Designing a Minibinder for the UPF0145 Protein D9V37_02535

The target here is UPF0145 protein D9V37_02535, from Actinomycetes, and its binding site asks for two kinds of chemistry at once. Much of the surface is greasy, lined with methionine, phenylalanine, leucine and valine from its helices. Around that patch sit charged arginines and glutamates, along with stretches of exposed backbone that can hydrogen bond. A binder has to bury oil against oil while still satisfying the polar groups nearby.

The starting point is a 90-residue minibinder with a short strand near its start, followed by three helices. Every structure and every outcome below is computed, from predicted models judged at the binding interface, and none is measured. Whether any of these designs really binds is unknown.

Target sequence: MLVTTTNDLPGWEITKVCGEVFGLTVRSRNAFSQMGSGFKSVFGGELKGMTKNLSDSRMEVMNRMLEEARAKGGNAVVAMRFDTSEMGDTWTEICAYGTAVVAVPVTDAAKESARELGYGV

Starting binder sequence: SPLPPTSFHVPDSPNPKKNNIMIMILLYVMEKDTAEDQLEELEEIREKLEALLERLEEEGDPEDEERIEIIRFVLKNLRVNIRQQEILLQ

Backbone model:
Amino acid sequence: MLVTTTNDLPGWEITKVCGEVFGLTVRSRNAFSQMGSGFKSVFGGELKGMTKNLSDSRMEVMNRMLEEARAKGGNAVVAMRFDTSEMGDTWTEICAYGTAVVAVPVTDAAKESARELGYGV
Amino acid sequence: SPLPPTSFHVPDSPNPKKNNIMIMILLYVMEKDTAEDQLEELEEIREKLEALLERLEEEGDPEDEERIEIIRFVLKNLRVNIRQQEILLQ
């Protein structure tokens, strides 16, 4: 699924607006990433800087947002944002949100990407 | 603070581990200050993983077969994401 922080999809044309989509979670502020060992087992030391900064919560809310986008018939999300809010001293609310759309590739480069990904064009 | 312009593809394979690994890479790249820094980071990750893949394939250890499969999946998605970011920066 395509995701942009812009209001459009560079190289693609929006043909339908499917509606707003959200992913939300509440986590302890001090939670450690559970993906770190799995990441390290695949990549070893090659991506060590990245391993220190993994965010399971952002991954979770991204997945939840994209699931809603698919359920609404979208193939892309535009105007995507993360919001974080502290809930008292110990909890953080994390949200990903955007607008689910149906888009088709219109540039040669976007059409090439669509063929590689198996998108119906 | 405002997010830089970002355009990327999140894979939807039947393997959640592969999907989540790619999402984690993209989230890390997304934290870079500019769209140009994001593209540079994607290219650096691709170069490192190409070198790792070449080494693992040359060594031929049967225990690395799953690692090789995941790295090939990530490299395919990095090529697409590099193209998407290049389109954005035109």

In the starting model, the binder's strand pairs with the target's Met1 and Val3. Its first helix lies over Phe39, Phe43 and Met59, its second reaches Phe43, Glu46 and Leu47, and its third runs from Val42 to Pro10 and Glu112. Each mutant below is compared with the parent sequence, meaning the best design so far.

What happens with F8P/I87V, one mutation in the binder's strand and one in its third helix? Predicted affinity is far lower, and the parent sequence stays. In the parent, Phe8 shares a backbone hydrogen bond with the target's Val3, while Ile87 packs on Pro10 and Ala109. The mutant's predicted placement is too uncertain to read contacts from. Proline has no backbone N–H to donate, which may hurt in a strand, but the pair cannot be separated.

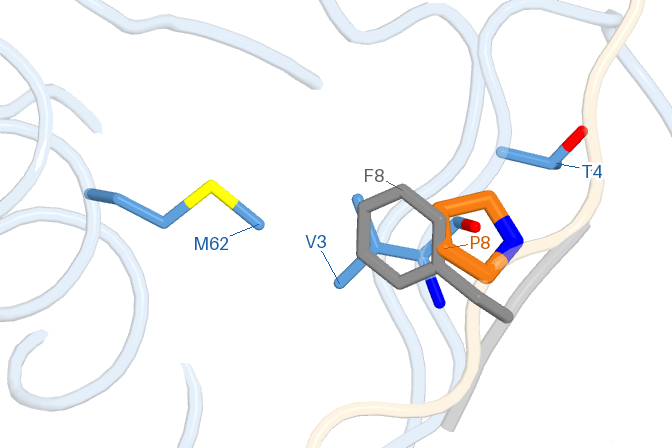
Close-up of F8P, with the old side chain gray, the new one orange and target residues Val3, Thr4 and Met62 blue. Each close-up shows one of several predicted models, with close polar atoms joined by dashes; a bond that most other predictions lack is treated as absent in the text.

Can the first helix take a larger, more polar side chain through I23Y? The calculation strongly disfavors it, so Ile23 remains. Ile23 packs on the target's Met59. Tyr23 keeps that contact and adds packing and a hydrogen bond to Asn63, but the binder's Asn20 loses its own hydrogen bond to Asn63. The newcomer probably competes with a neighbor for the same polar partner.

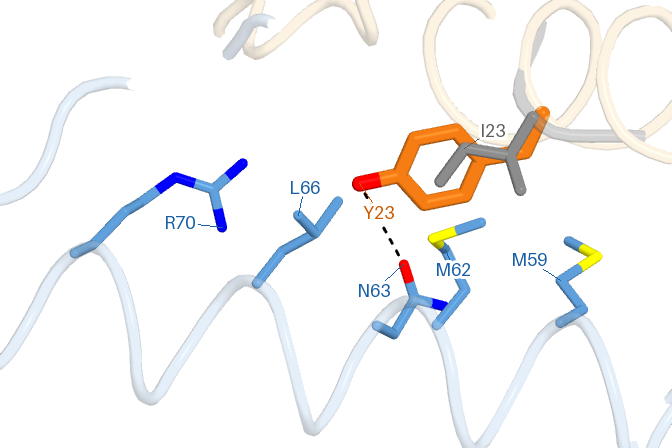
Close-up of I23Y, with target residues Met59, Met62, Asn63, Leu66 and Arg70.

On the third helix, does R67K, which keeps the positive charge, make a fair substitute? It is predicted to bind much worse and is not kept. The side chain of Arg67 hydrogen bonds to the target backbone at Ser41 and Val42 and packs on Val42. Lys67 retains only the packing. Charge alone therefore seems not to be enough here, and the lost hydrogen bonds are the likely cost.

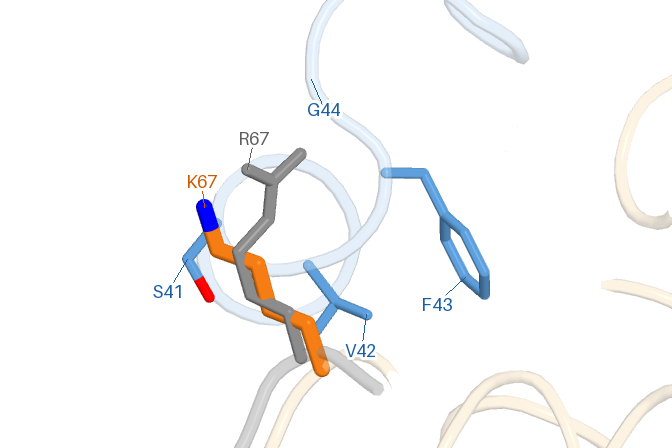
Close-up of R67K, with target residues Ser41, Val42, Phe43 and Gly44.

What if the same position becomes aromatic while a second-helix leucine grows, as in L52F/R67Y? This mutant scores far below the parent sequence, which carries on unchanged. Phe52 trades Leu52's contact with Phe43 for one with Val42, and still touches Glu46. Tyr67 hydrogen bonds to the backbone of Gly38 rather than to Ser41 and Val42. Losing arginine's paired hydrogen bonds may matter again, though the two mutations arrive together.

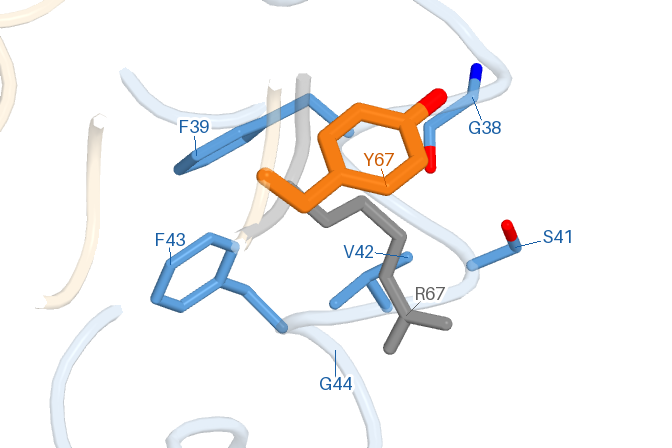
Close-up of R67Y, with target residues Gly38, Phe39, Ser41, Val42, Phe43 and Gly44.

Does V10I/L49A, slightly more bulk in the strand and much less in the second helix, shift the balance? It is predicted to bind worse, and the parent sequence holds. Ile10 keeps the backbone pairing with Met1 and the packing on Leu66, and adds Val3. Leu49 packs on Phe43 and Leu47, whereas Ala49 has almost no contact left. That lost greasy surface is a plausible cause, but neither mutation is tested alone.

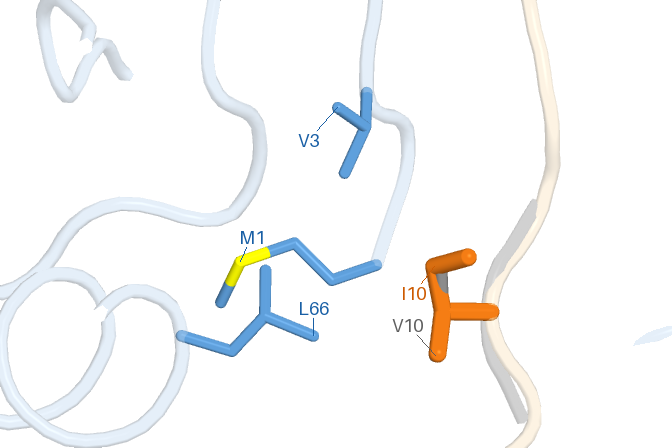
Close-up of V10I, with target residues Met1, Val3 and Leu66.

In the middle of the first helix, how does M24L compare, one greasy side chain for another? It scores above the parent sequence and becomes the new one. Met24 touches the target's Met35, Phe39, Leu54, Ser55 and Met59, and Leu24 keeps all of these except Ser55. Elsewhere, the binder's Gln84 gains a hydrogen bond to the backbone of Pro10. Leucine is less flexible than methionine, so it may pay less to be held in this greasy pocket.

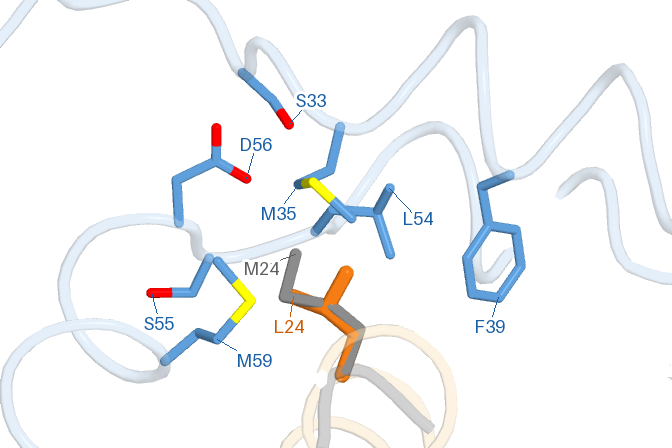
Close-up of M24L, with target residues Ser33, Met35, Phe39, Leu54, Ser55, Asp56 and Met59.

With Leu24 in place, can the strand manage a smaller residue at position 8, through F8V alone? Predicted affinity drops a long way, and Phe8 stays. Val8 keeps the backbone hydrogen bond with Val3 and even packs on it, so the direct contacts do not explain the loss. Around it, His9 leaves Trp12 and Tyr28 leaves Asn53. The missing aromatic ring may be what counts.

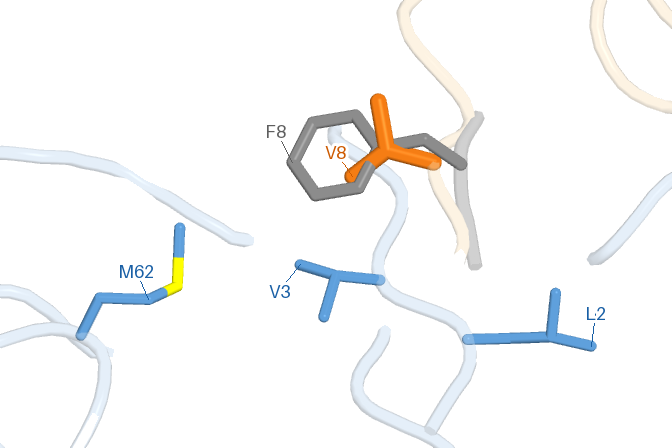
Close-up of F8V, with target residues Leu2, Val3 and Met62.

Would an aromatic ring help near the end of the third helix, as in Q84F? The calculation disfavors it, and the parent sequence is retained. Gln84 packs on the target's Leu2 and hydrogen bonds to the backbone of Pro10. Phe84 still packs on Leu2 and adds Leu117, but it cannot make that side-chain hydrogen bond. More grease appears not to repay the lost polar contact.

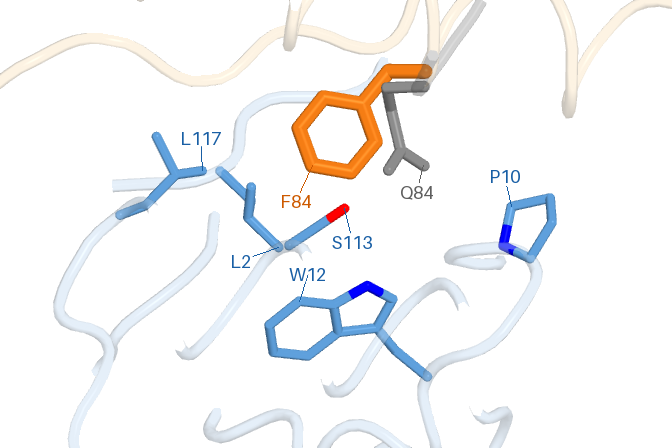
Close-up of Q84F, with target residues Leu2, Pro10, Trp12, Ser113 and Leu117.

What about L3I/R67Q, which reshapes a loop leucine and puts an uncharged polar group at position 67? It is predicted to bind far worse, so neither mutation is carried forward. Ile3 packs on Thr5 just as Leu3 does. Gln67 keeps its hydrogen bond to the backbone of Val42 but loses the one to Ser41. Half of arginine's bonding may be too little, although the pairing leaves some doubt.

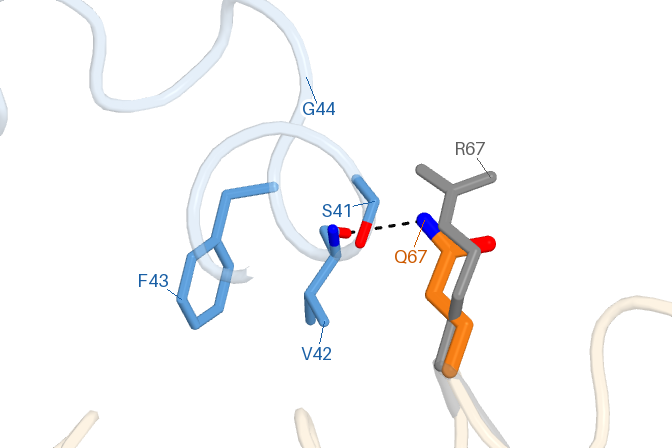
Close-up of R67Q, with target residues Ser41, Val42, Phe43 and Gly44.

And if position 67 turns fully greasy, with R67I on its own? There is a large predicted loss, and Arg67 stays. Ile67 packs on Gly38, Phe39 and Val42, which is more packing than arginine has, yet it gives up both hydrogen bonds to the target backbone. Its side chain has no polar group with which to replace them, the likeliest reason for the drop.

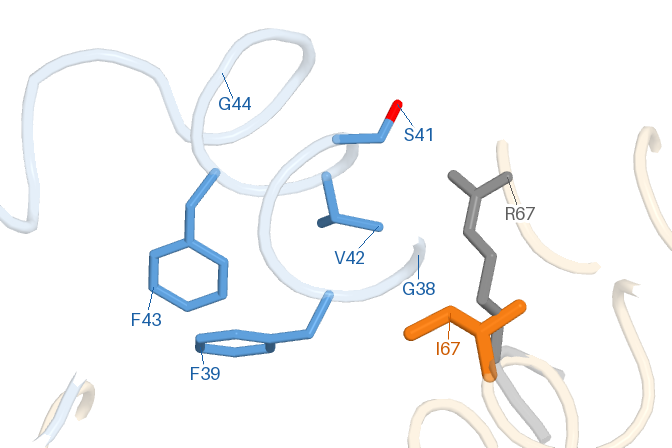
Close-up of R67I, with target residues Gly38, Phe39, Ser41, Val42, Phe43 and Gly44.

Back at position 24, does trimming the leucine further with L24V work? This mutant scores far below the parent sequence, and Leu24 remains. Val24 still packs on Met35, Phe39 and Leu54 but no longer reaches Met59, while Gln84 loses its hydrogen bond to the backbone of Pro10. Valine is shorter than leucine and probably leaves this greasy site underfilled.

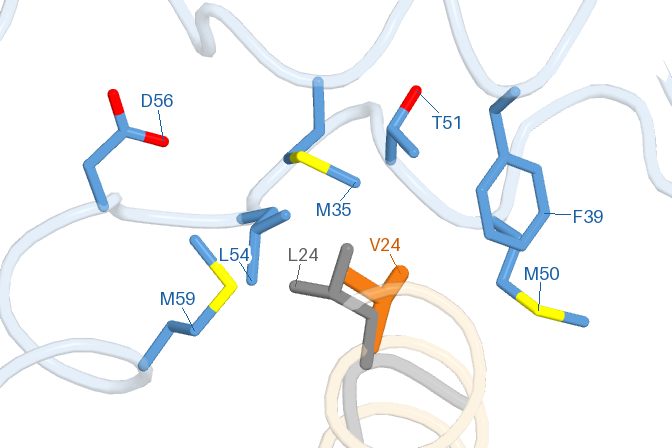
Close-up of L24V, with target residues Met35, Phe39, Met50, Thr51, Leu54, Asp56 and Met59.

Could long, flexible methionine serve in the strand while the second helix gains a ring, as in F8M/I45F? Predicted affinity is again far lower, and the parent sequence survives. Met8 keeps the backbone bond with Val3 and packs on it; Phe45 keeps Ile45's packing on Leu47 and Met50. The local contacts do not account for the result. Tyr28 does lose Asn53 and Ile25 loses Met50, but blame cannot be assigned to either mutation.

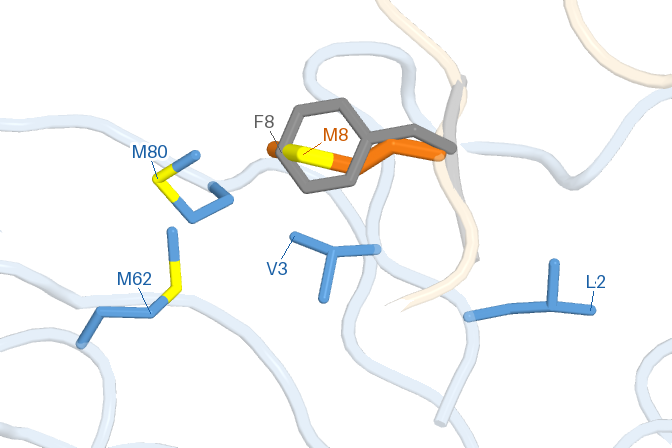
Close-up of F8M, with target residues Leu2, Val3, Met62 and Met80.

On the third helix, what does N77Y do at a spot where the binder makes almost no contact? It is favored by the calculation and joins the parent sequence. Asn77 hardly meets the target's Leu117, whereas Tyr77 packs on it. The neighboring Lys76 also packs on Leu117, giving up a hydrogen bond to the backbone of Glu116. A large aromatic side chain probably covers this greasy residue better than a small polar one.

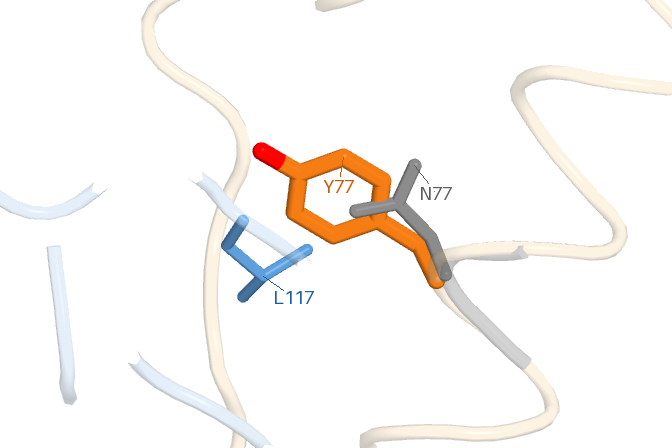
Close-up of N77Y, with target residue Leu117.

Is the first helix's tyrosine replaceable by a plain greasy residue, through Y28L? It is predicted to bind worse, so Tyr28 stays. Leu28 keeps the packing on Met50 and Asn53 and adds Leu54. However, Ile21 loses Phe39 and Ile25 loses Met50, both on the same helix. Tyrosine's larger ring may help hold this helix in place, though the direct contacts alone would not suggest a loss.

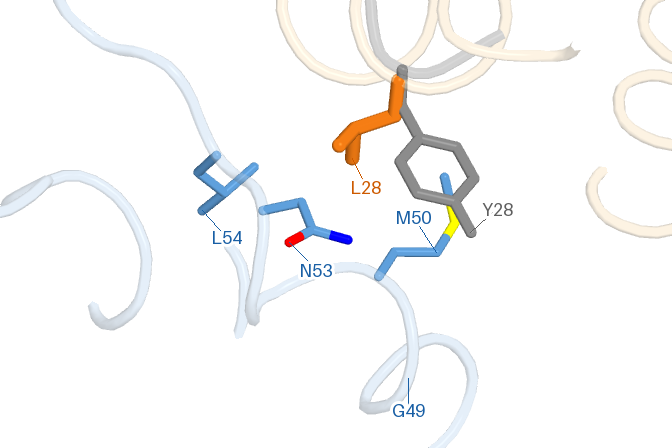
Close-up of Y28L, with target residues Gly49, Met50, Asn53 and Leu54.

How does the first helix respond to I21H, a more polar ring in a greasy neighborhood? The predicted score barely moves, and the parent sequence is kept. His21 packs on Phe39 and Phe43 as Ile21 does, and adds Val42, while the binder's Ile71 loses its own contact with Val42. One contact gained and one lost may roughly cancel.

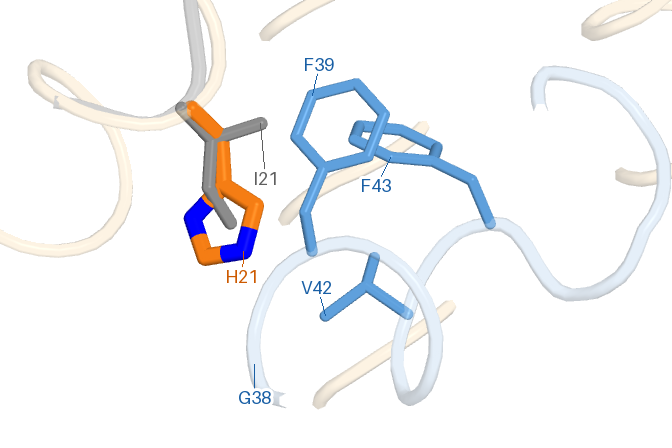
Close-up of I21H, with target residues Gly38, Phe39, Val42 and Phe43.

Near the start of the chain, what comes of T6F/D12E, a ring in one loop and a longer acid in another? The pair brings a predicted gain and is carried forward. Phe6 keeps its backbone hydrogen bonding with Thr5 and adds a backbone bond to Thr4, while Phe8 now packs on Val3 and Met62. Glu12 keeps Asp12's salt bridge with Arg70 and also hydrogen bonds to the backbone of Met1. The longer acid may reach both partners, but the credit cannot be divided.

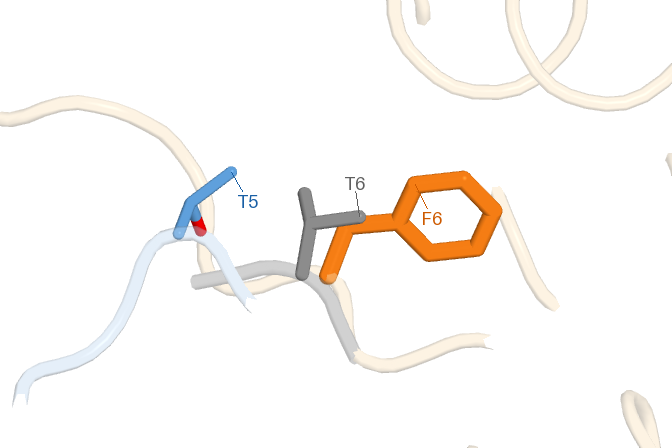
Close-up of T6F, with target residue Thr5.

Finally, does E31R/L52A, a reversed charge on the first helix and a trimmed leucine on the second, improve on that? It scores below the parent sequence and is set aside. Glu31 forms a salt bridge with the target's Arg58; Arg31 instead sits near that like charge, though it hydrogen bonds to the backbone of Asn53. Ala52 keeps Glu46 but loses Phe43. Repulsion and lost packing could both contribute, and this mutant cannot separate them.

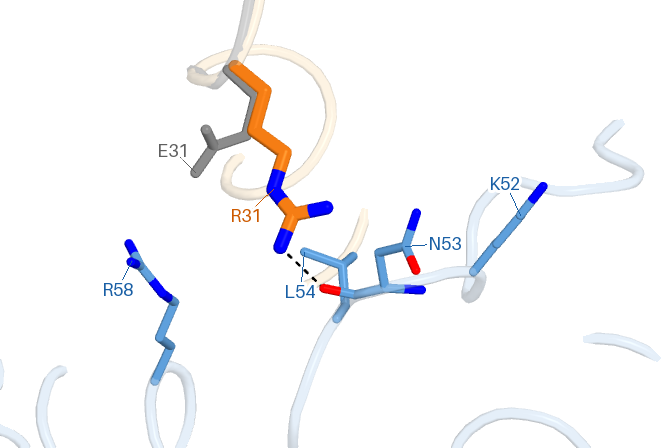
Close-up of E31R, with target residues Lys52, Asn53, Leu54 and Arg58.

The best design therefore carries T6F, D12E, M24L and N77Y, and its predicted affinity is far higher than that of the starting binder.

Final binder sequence: SPLPPFSFHVPESPNPKKNNIMILILLYVMEKDTAEDQLEELEEIREKLEALLERLEEEGDPEDEERIEIIRFVLKYLRVNIRQQEILLQ

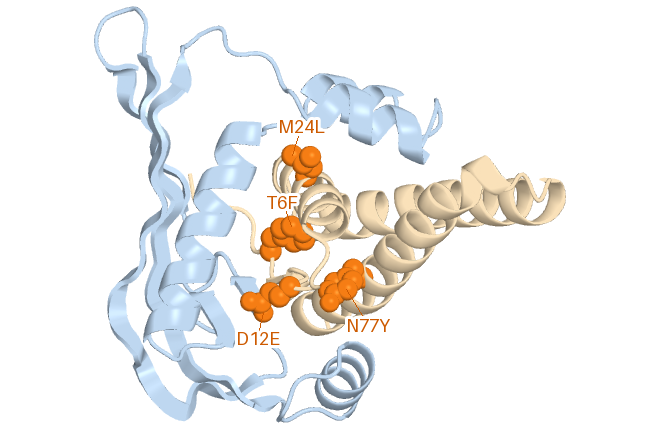
The whole final complex, with the target pale blue, the binder pale orange and the side chains that differ from the start shown as orange spheres.

What, then, does this target want from a binder? The predictions favor arginine at position 67 most consistently: lysine, isoleucine, tyrosine and glutamine all score far lower, the last two alongside other mutations, and none keeps both hydrogen bonds to the backbone of Ser41 and Val42. Position 24 wants a greasy side chain of the right size, with leucine above methionine and valine well below both. Position 8 wants phenylalanine. Valine alone fails there in the calculation, and proline and methionine fail in company, for reasons the contacts do not fully show.

Elsewhere on the first helix, isoleucine suits position 23 and tyrosine suits position 28, while position 21 tolerates histidine. On the third helix, glutamine at 84 is worth keeping for its polar contact, and tyrosine at 77 covers Leu117. Phenylalanine at 6 and glutamate at 12 are favored as a pair. Leucines at 49 and 52 and an acid at 31, facing Arg58, look sensible, but their evidence comes only from combined mutations.

The things to avoid are giving up hydrogen bonds to the target's backbone for extra grease, shrinking side chains that fill the greasy patch, and, more tentatively, placing positive charge beside Arg58.